The starting design was a 70-residue minibinder that sat with its first strand paired against a strand of the target, a UspA domain-containing protein from Thermococci.

Target sequence: MMIMEVLNRIISRKFRDIAGDRYEQIAKRYREFLLLPEELVLPEVKSILFPVDRFSLDIPEELFETLRAYAGASLKLIYISEKRTLHIIEQTLGKEEAEKLKAEKMRFASETLRNLAPRLENLGLSVETDYFIGSKSDDVIELMSTGKFDLLVISRCFGSEPSRTSPISPVVFKIVQHIDEPVIVY

Starting binder: SLLIINLLDRDHFEGFTQNVFRVTVGGITRYLIVISDPNGKVLSLILYKSVDDLEAVREDFKAFMRRVLQ

Folding the sequences together gives this model.
């Protein structure tokens, strides 16, 4: 599916709720001009943030080929689990069940990182791994705000599966609106 | 295929936020303009083939918001 066609359909509905009939006038003013071809210039990248979760693990070979261009950079590969889920389980089923779930998620996260990190290291990247429990959108935004990372690499499914009408998850959409750095979405 | 998203501009007016992104997928580049209210709710998404004057985009944002807020 063409991602741009999906985004265009969403734009019309949301904008009309606010602008009313003025939407058409505004859209005409921003109507297409032919963009002259420009060379795509990737930024110089020295440090990459790569957050993953259980939705992020279908990684295309194209991503690995792209990341090879950044050989010599550092990459922080982090697995994030939602704190709210564990809190709900603790409230409903007690601390013992919440600790069992936490241990299960930690084992999955550890295995995921153990399997993925060598593949990234083979590209010439210096990989650091971490796992923590937090808020997927807020913690990624906070990490990027530290100024330590030049690039965000993230699955379009991070946080949840995208809907039929959205090419990226609501979590990813929130993240990109709040950071300044370039983002590669896979 | 991969999406490449670059923030080109972020502007604020009366608590509303406008983000201008360049989005590239499969060698095709488009420009996405997102307007959000003070609570972060997305009010508008506008997709263009080109954005050749960010100052004009900023002025149009202010003009739009002034009319909406009347």

Binder Leu3 and Ile5 formed backbone hydrogen bonds with target Val185 and Val183. Binder Leu2 and Arg10 flanked this pairing, and the binder's remaining strands covered target Phe173, Val176 and Gln177. Further contacts, mainly from its fourth strand and helix, reached the target's N-terminal region. All structures and binding effects here were computed and would need confirming by experiment. Each mutant was built on the best design so far, called the reference, and compared with it.

With S44H, the target was predicted to be held about as tightly as before. Binder Ser44, on the fourth strand, had only grazed target Phe15, and histidine found no lasting partner. Little seemed to depend on this side chain, and the starting design remained the reference.

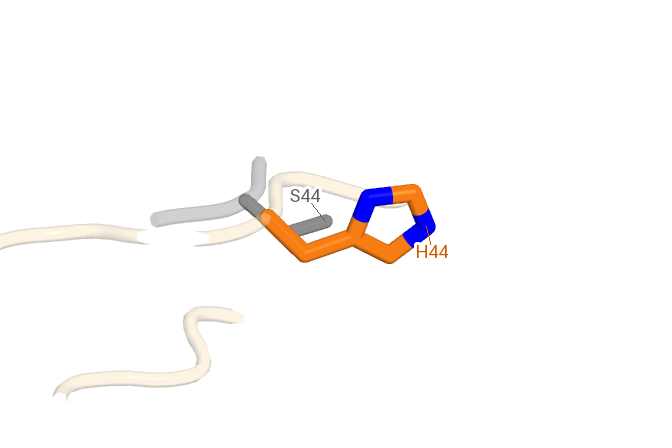
S44H, with the old side chain gray and the new one orange; target residues, otherwise blue, were too distant to draw. In every panel, a dashed line is a polar contact in that particular model; the description keeps to bonds found in a majority of the models.

Y31F+V57F left the binder about as potent as the reference in the prediction. On the third strand, binder position 31 lost its contact with target Leu35, while helix position 57 exchanged target Tyr30 for Ile11. The binder shifted, and its Phe64 left target Phe15. Neither substitution was kept.

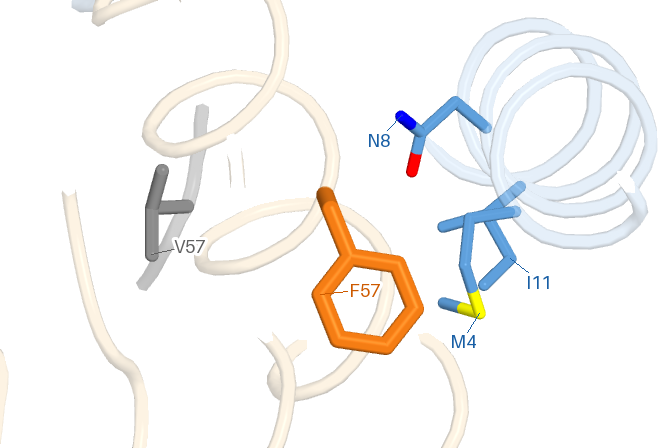
V57F with target Met4, Asn8 and Ile11.

V42S was predicted to underperform the reference by a wide margin and was dropped. Binder Val42, in a loop, had rested against target Phe173, and the mutant could not be placed reliably. A small polar serine probably made a poor replacement for valine against that aromatic ring.

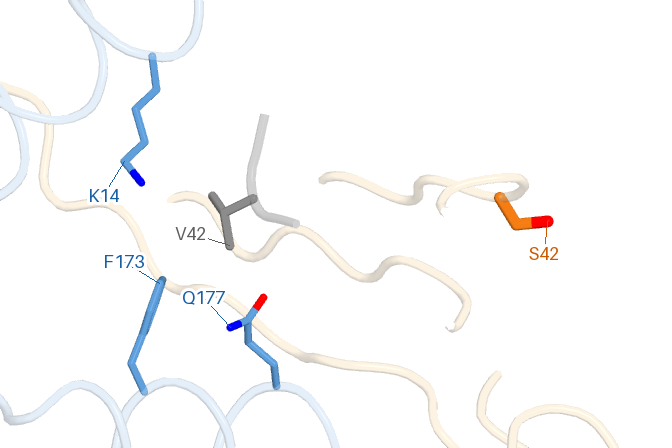
V42S overlaid on the earlier pose, with target Lys14, Phe173 and Gln177.

Had R10H been adopted, the expected hold on the target would have been weaker. Binder Arg10, on the first strand, had hydrogen-bonded to the backbone of target Gln177 and Ile179, lain against His178 and formed a salt bridge with Asp180. The mutant's placement was uncertain, but histidine, shorter and mostly uncharged, seemed unlikely to sustain that network.

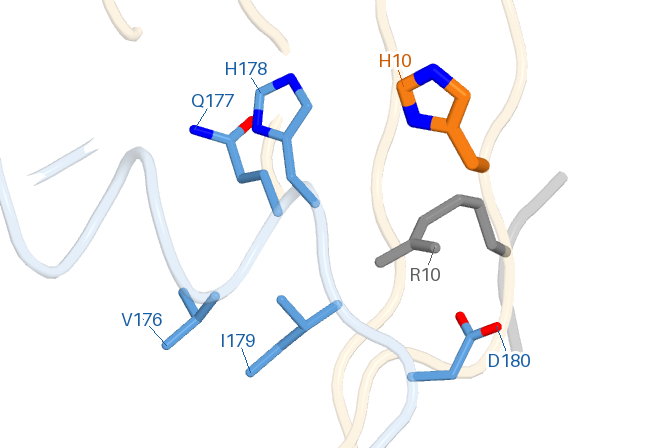
R10H with the target segment from Val176 to Asp180.

L2E+Y31S rendered the modelled binder far less potent and was discarded. Binder Leu2, in the opening loop, had nestled among target Glu62, Leu63, Thr66, Ile184 and Tyr186, while binder Tyr31 had touched target Leu35. No dependable pose emerged. A negative charge in a largely nonpolar pocket beside Glu62 was a plausible cause, although the two substitutions were not separated.

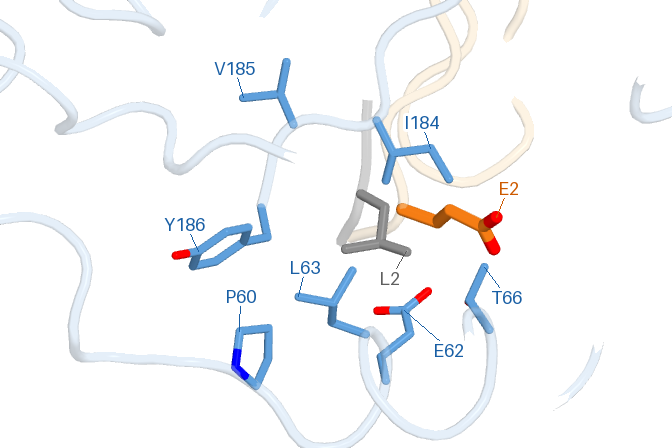
L2E overlaid on the earlier pose, with target residues including Glu62, Leu63, Thr66, Ile184 and Tyr186.

L2F ranked below the reference in predicted binding and was not retained. Phenylalanine kept binder position 2 hydrophobic, yet the complex no longer had a well-defined arrangement. This suggested that the pocket around target Leu63, Ile184 and Tyr186 selected for shape as well, accepting leucine more readily than a larger, rigid ring.

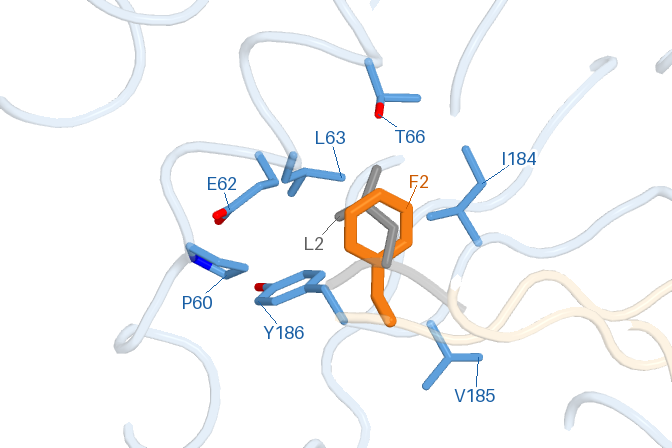
L2F with target residues including Leu63, Thr66, Ile184 and Tyr186.

With L45G, the computed grip on the target stayed about the same, so the reference stood. Binder Leu45, on the fourth strand, had contacted target Ile10 and Phe173, and glycine kept neither contact. The pose moved, and binder Phe64 parted from target Phe15. These hydrophobic contacts were apparently dispensable.

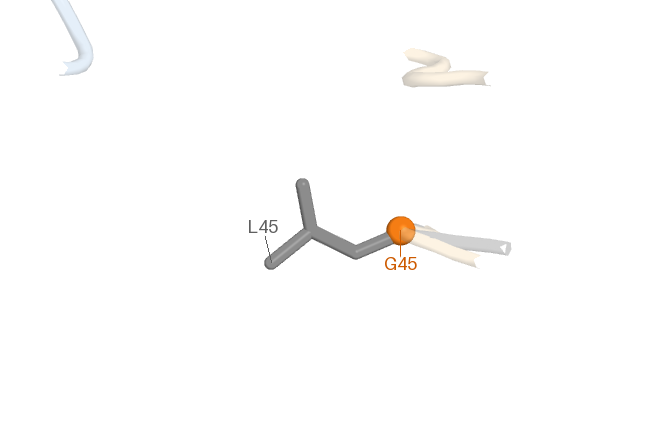
L45G, with no target residue near enough to draw.

Y48E made the binder far more potent in the prediction, and this mutant became the reference. Binder Tyr48, on the fourth strand, had leaned on target Tyr30 and Arg31, whereas glutamate had no persistent target contact. The contacts did not explain the gain, and in particular showed no salt bridge to Arg31.

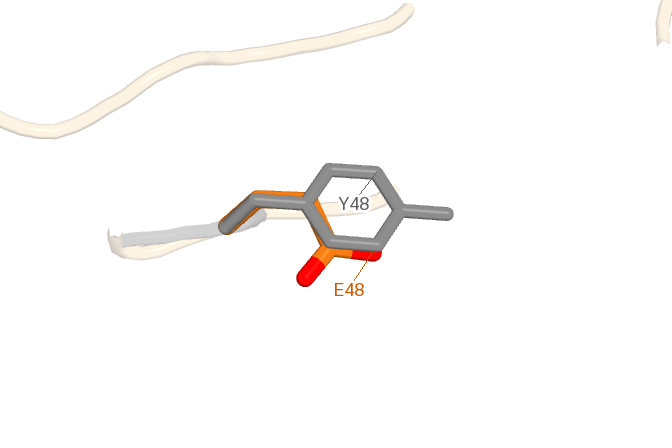
Y48E, with no target residue within drawing range.

L2K+R58Y+R66Y fell far short of the new reference in predicted binding and was set aside. The mutant could not be positioned with confidence. Binder Arg58 and Arg66, both on the helix, had made no stable target contact, so suspicion fell on burying a charged lysine where binder Leu2 had sat. An effect of the tyrosines could not be excluded.

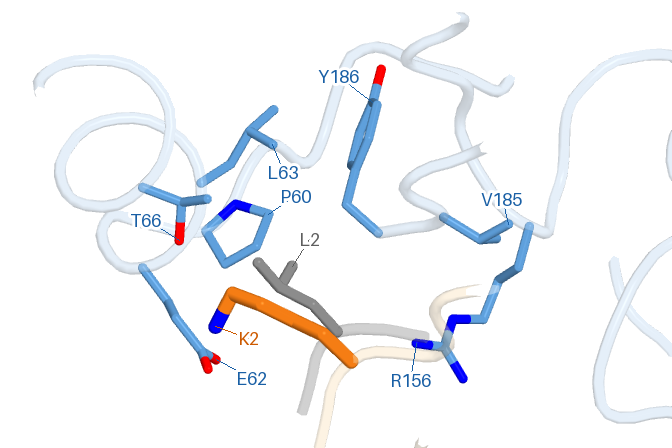
L2K overlaid on the earlier pose, with target residues including Glu62, Leu63, Thr66 and Tyr186.

With I4L+R10F+L45F, the target was expected to be held far more weakly, and the set was rejected. Binder position 4, on the first strand, traded a faint contact with target Val183 for packing against Leu42. Binder Phe10 merely brushed target Gln177, without arginine's hydrogen bonds or salt bridge, and binder position 45 lost target Phe173.

In the shifted pose, binder Leu7 also left target Asp180. Binder Asn6 gained a hydrogen bond to the Asp180 backbone and a contact with target Pro182, and binder Asn19 gained a hydrogen bond to Gln177. Losing the arginine network probably outweighed these additions, in line with R10H, though the blame could not be apportioned.

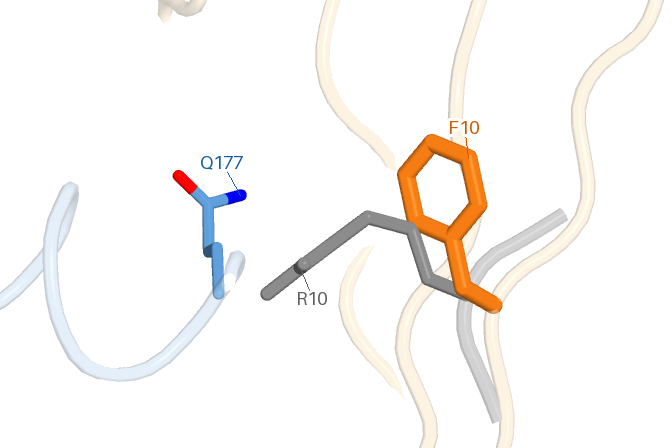
R10F with target Gln177.

S50R left predicted potency essentially unchanged and was not carried forward. Binder Ser50, in the loop after the fourth strand, had no regular partner, and the longer arginine only skimmed target Tyr30, presumably too lightly to matter.

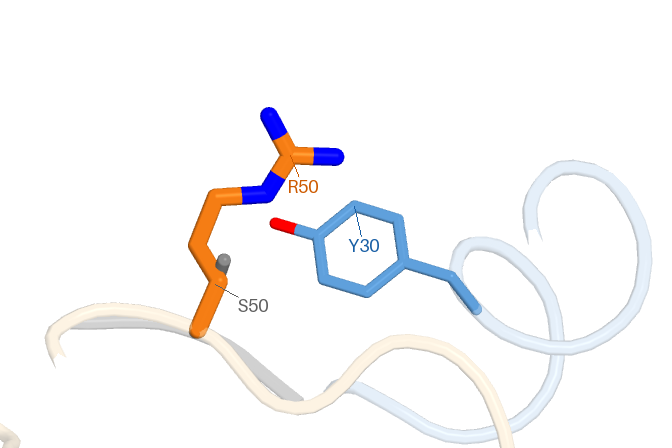
S50R with target Tyr30.

L3I+K49D outperformed the reference in computed binding and replaced it. Like leucine, binder Ile3 packed against target Val185 and shared a backbone hydrogen bond with it. Binder loop residue Lys49 had already lost its initial salt bridge to target Glu32, and aspartate was likewise unengaged. The pose shifted. Isoleucine's preference for strands may have helped, but neither substitution was tried alone and the contacts offered no explanation.

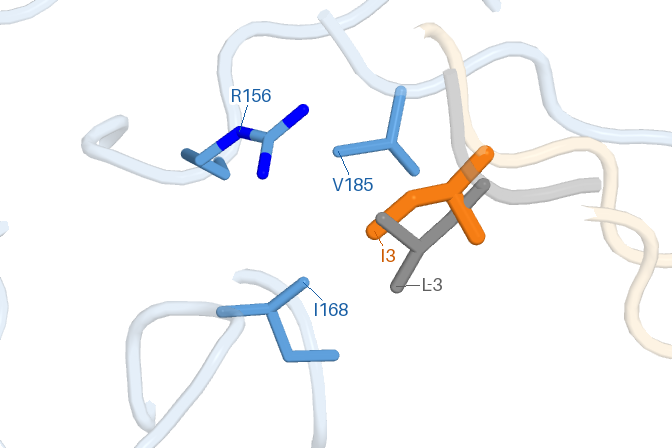
L3I with target Arg156, Ile168 and Val185.

With L45K+I46R+L47E, the target was predicted to be held more tightly, and all three substitutions entered the reference. On the fourth strand, binder Lys45 touched target Phe173 more lightly than leucine had. Positions 46 and 47, by then free of consistent target contacts, stayed that way. As the binder moved, its Asn19 regained the hydrogen bond to the backbone of target Gln177 seen at the start. Charged side chains may have suited a largely disengaged strand, but their individual shares were unknown.

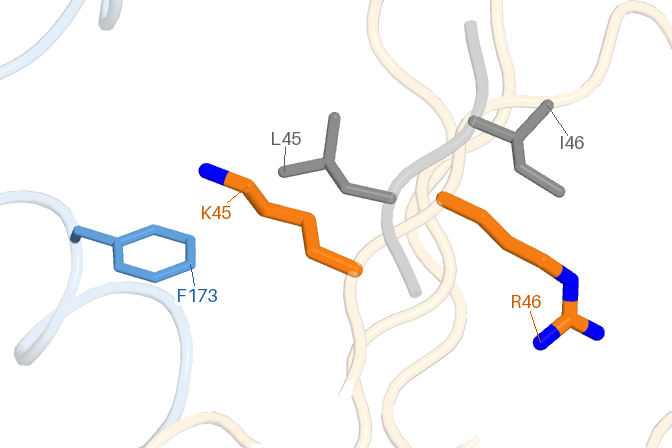
L45K+I46R with target Phe173.

S50R, tried on this reference, again gave about equal modelled potency and was left out. The pose changed, but neither serine nor arginine at binder position 50 held a target contact, consistent with a peripheral site.

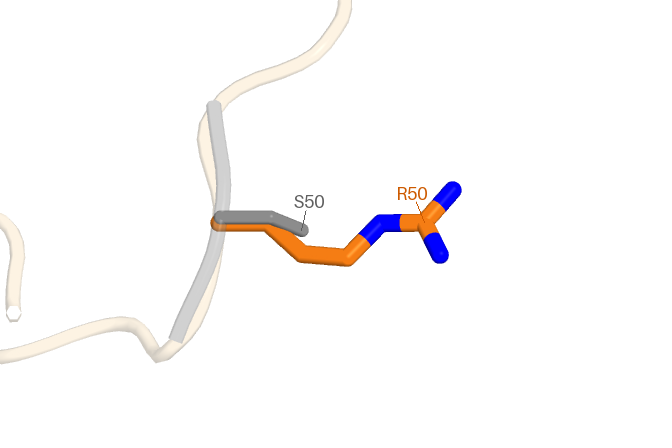
S50R, with no target residue close enough to show.

M65V surpassed the reference in predicted binding and was carried forward. Neither methionine nor valine at this binder helix position engaged the target steadily. The pose shifted, however, and binder Lys45 settled against target Phe173. The benefit was probably indirect, perhaps arising from altered packing within the binder.

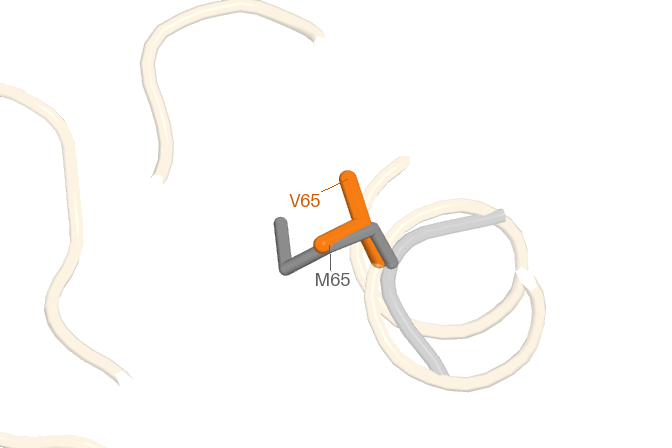
M65V, with no target residue near enough to appear.

With L2I+I3N+F21N, the expected hold on the target weakened, and the reference was kept. Binder Ile2 retained target Glu62, Leu63 and Tyr186 but lost Thr66 and Ile184. Binder Asn3 preserved the backbone hydrogen bond to target Val185 but gave up the packing against Val185 and Pro167. On the second strand, binder Asn21 scarcely reached target Val176 and Gln177, which phenylalanine had covered.

The altered pose brought binder Ile5 against target Val176 and Val185 and let binder Asn19 hydrogen-bond to Gln177. These gains apparently failed to offset the lost nonpolar packing, although no single substitution could be held responsible.

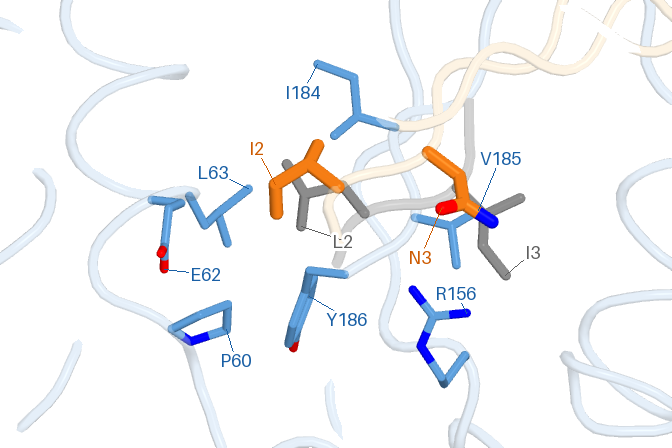
L2I+I3N with target residues including Glu62, Leu63, Ile184, Val185 and Tyr186.

The best design of the series carried L3I+L45K+I46R+L47E+Y48E+K49D+M65V. It ranked far above the start in predicted binding, and its interface was modelled with confidence.

Final binder: SLIIINLLDRDHFEGFTQNVFRVTVGGITRYLIVISDPNGKVLSKREEDSVDDLEAVREDFKAFVRRVLQ

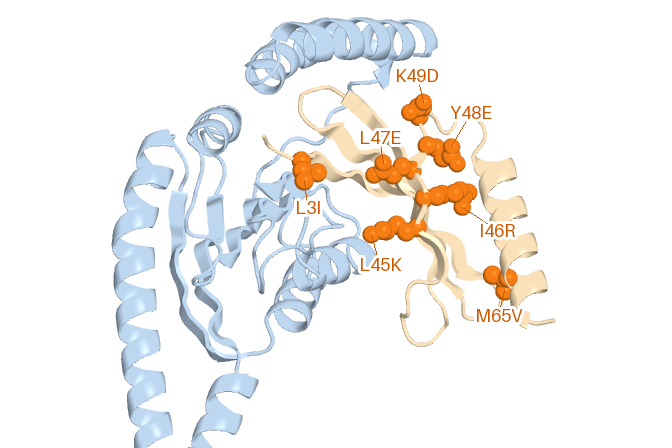
The whole final complex, with the target pale blue, the binder pale orange and the side chains differing from the start as orange spheres.

Overall, the predictions favored a binder whose first strand paired with target Val183 and Val185 through positions 5 and 3, with a nonpolar side chain such as isoleucine at 3. They favored leucine at binder position 2 for the pocket around target Leu63, Ile184 and Tyr186, and arginine at 10 for target Asp180 and the neighboring backbone. In the best design, binder Phe21 and Val34 supplied hydrophobic cover for target Val176 and Phe173, supported by hydrogen bonds from binder Ser1 and Asn19 and packing from Leu7 and Lys45.

Largely away from direct contact, the predictions preferred glutamate at binder position 48, valine at 65 and, as parts of combined substitutions, charged residues at 45 to 47 and 49. They disfavored phenylalanine at 2, histidine at 10 and serine at 42, along with combinations that put a charge at 2, removed Arg10, or placed asparagine at 3 and 21.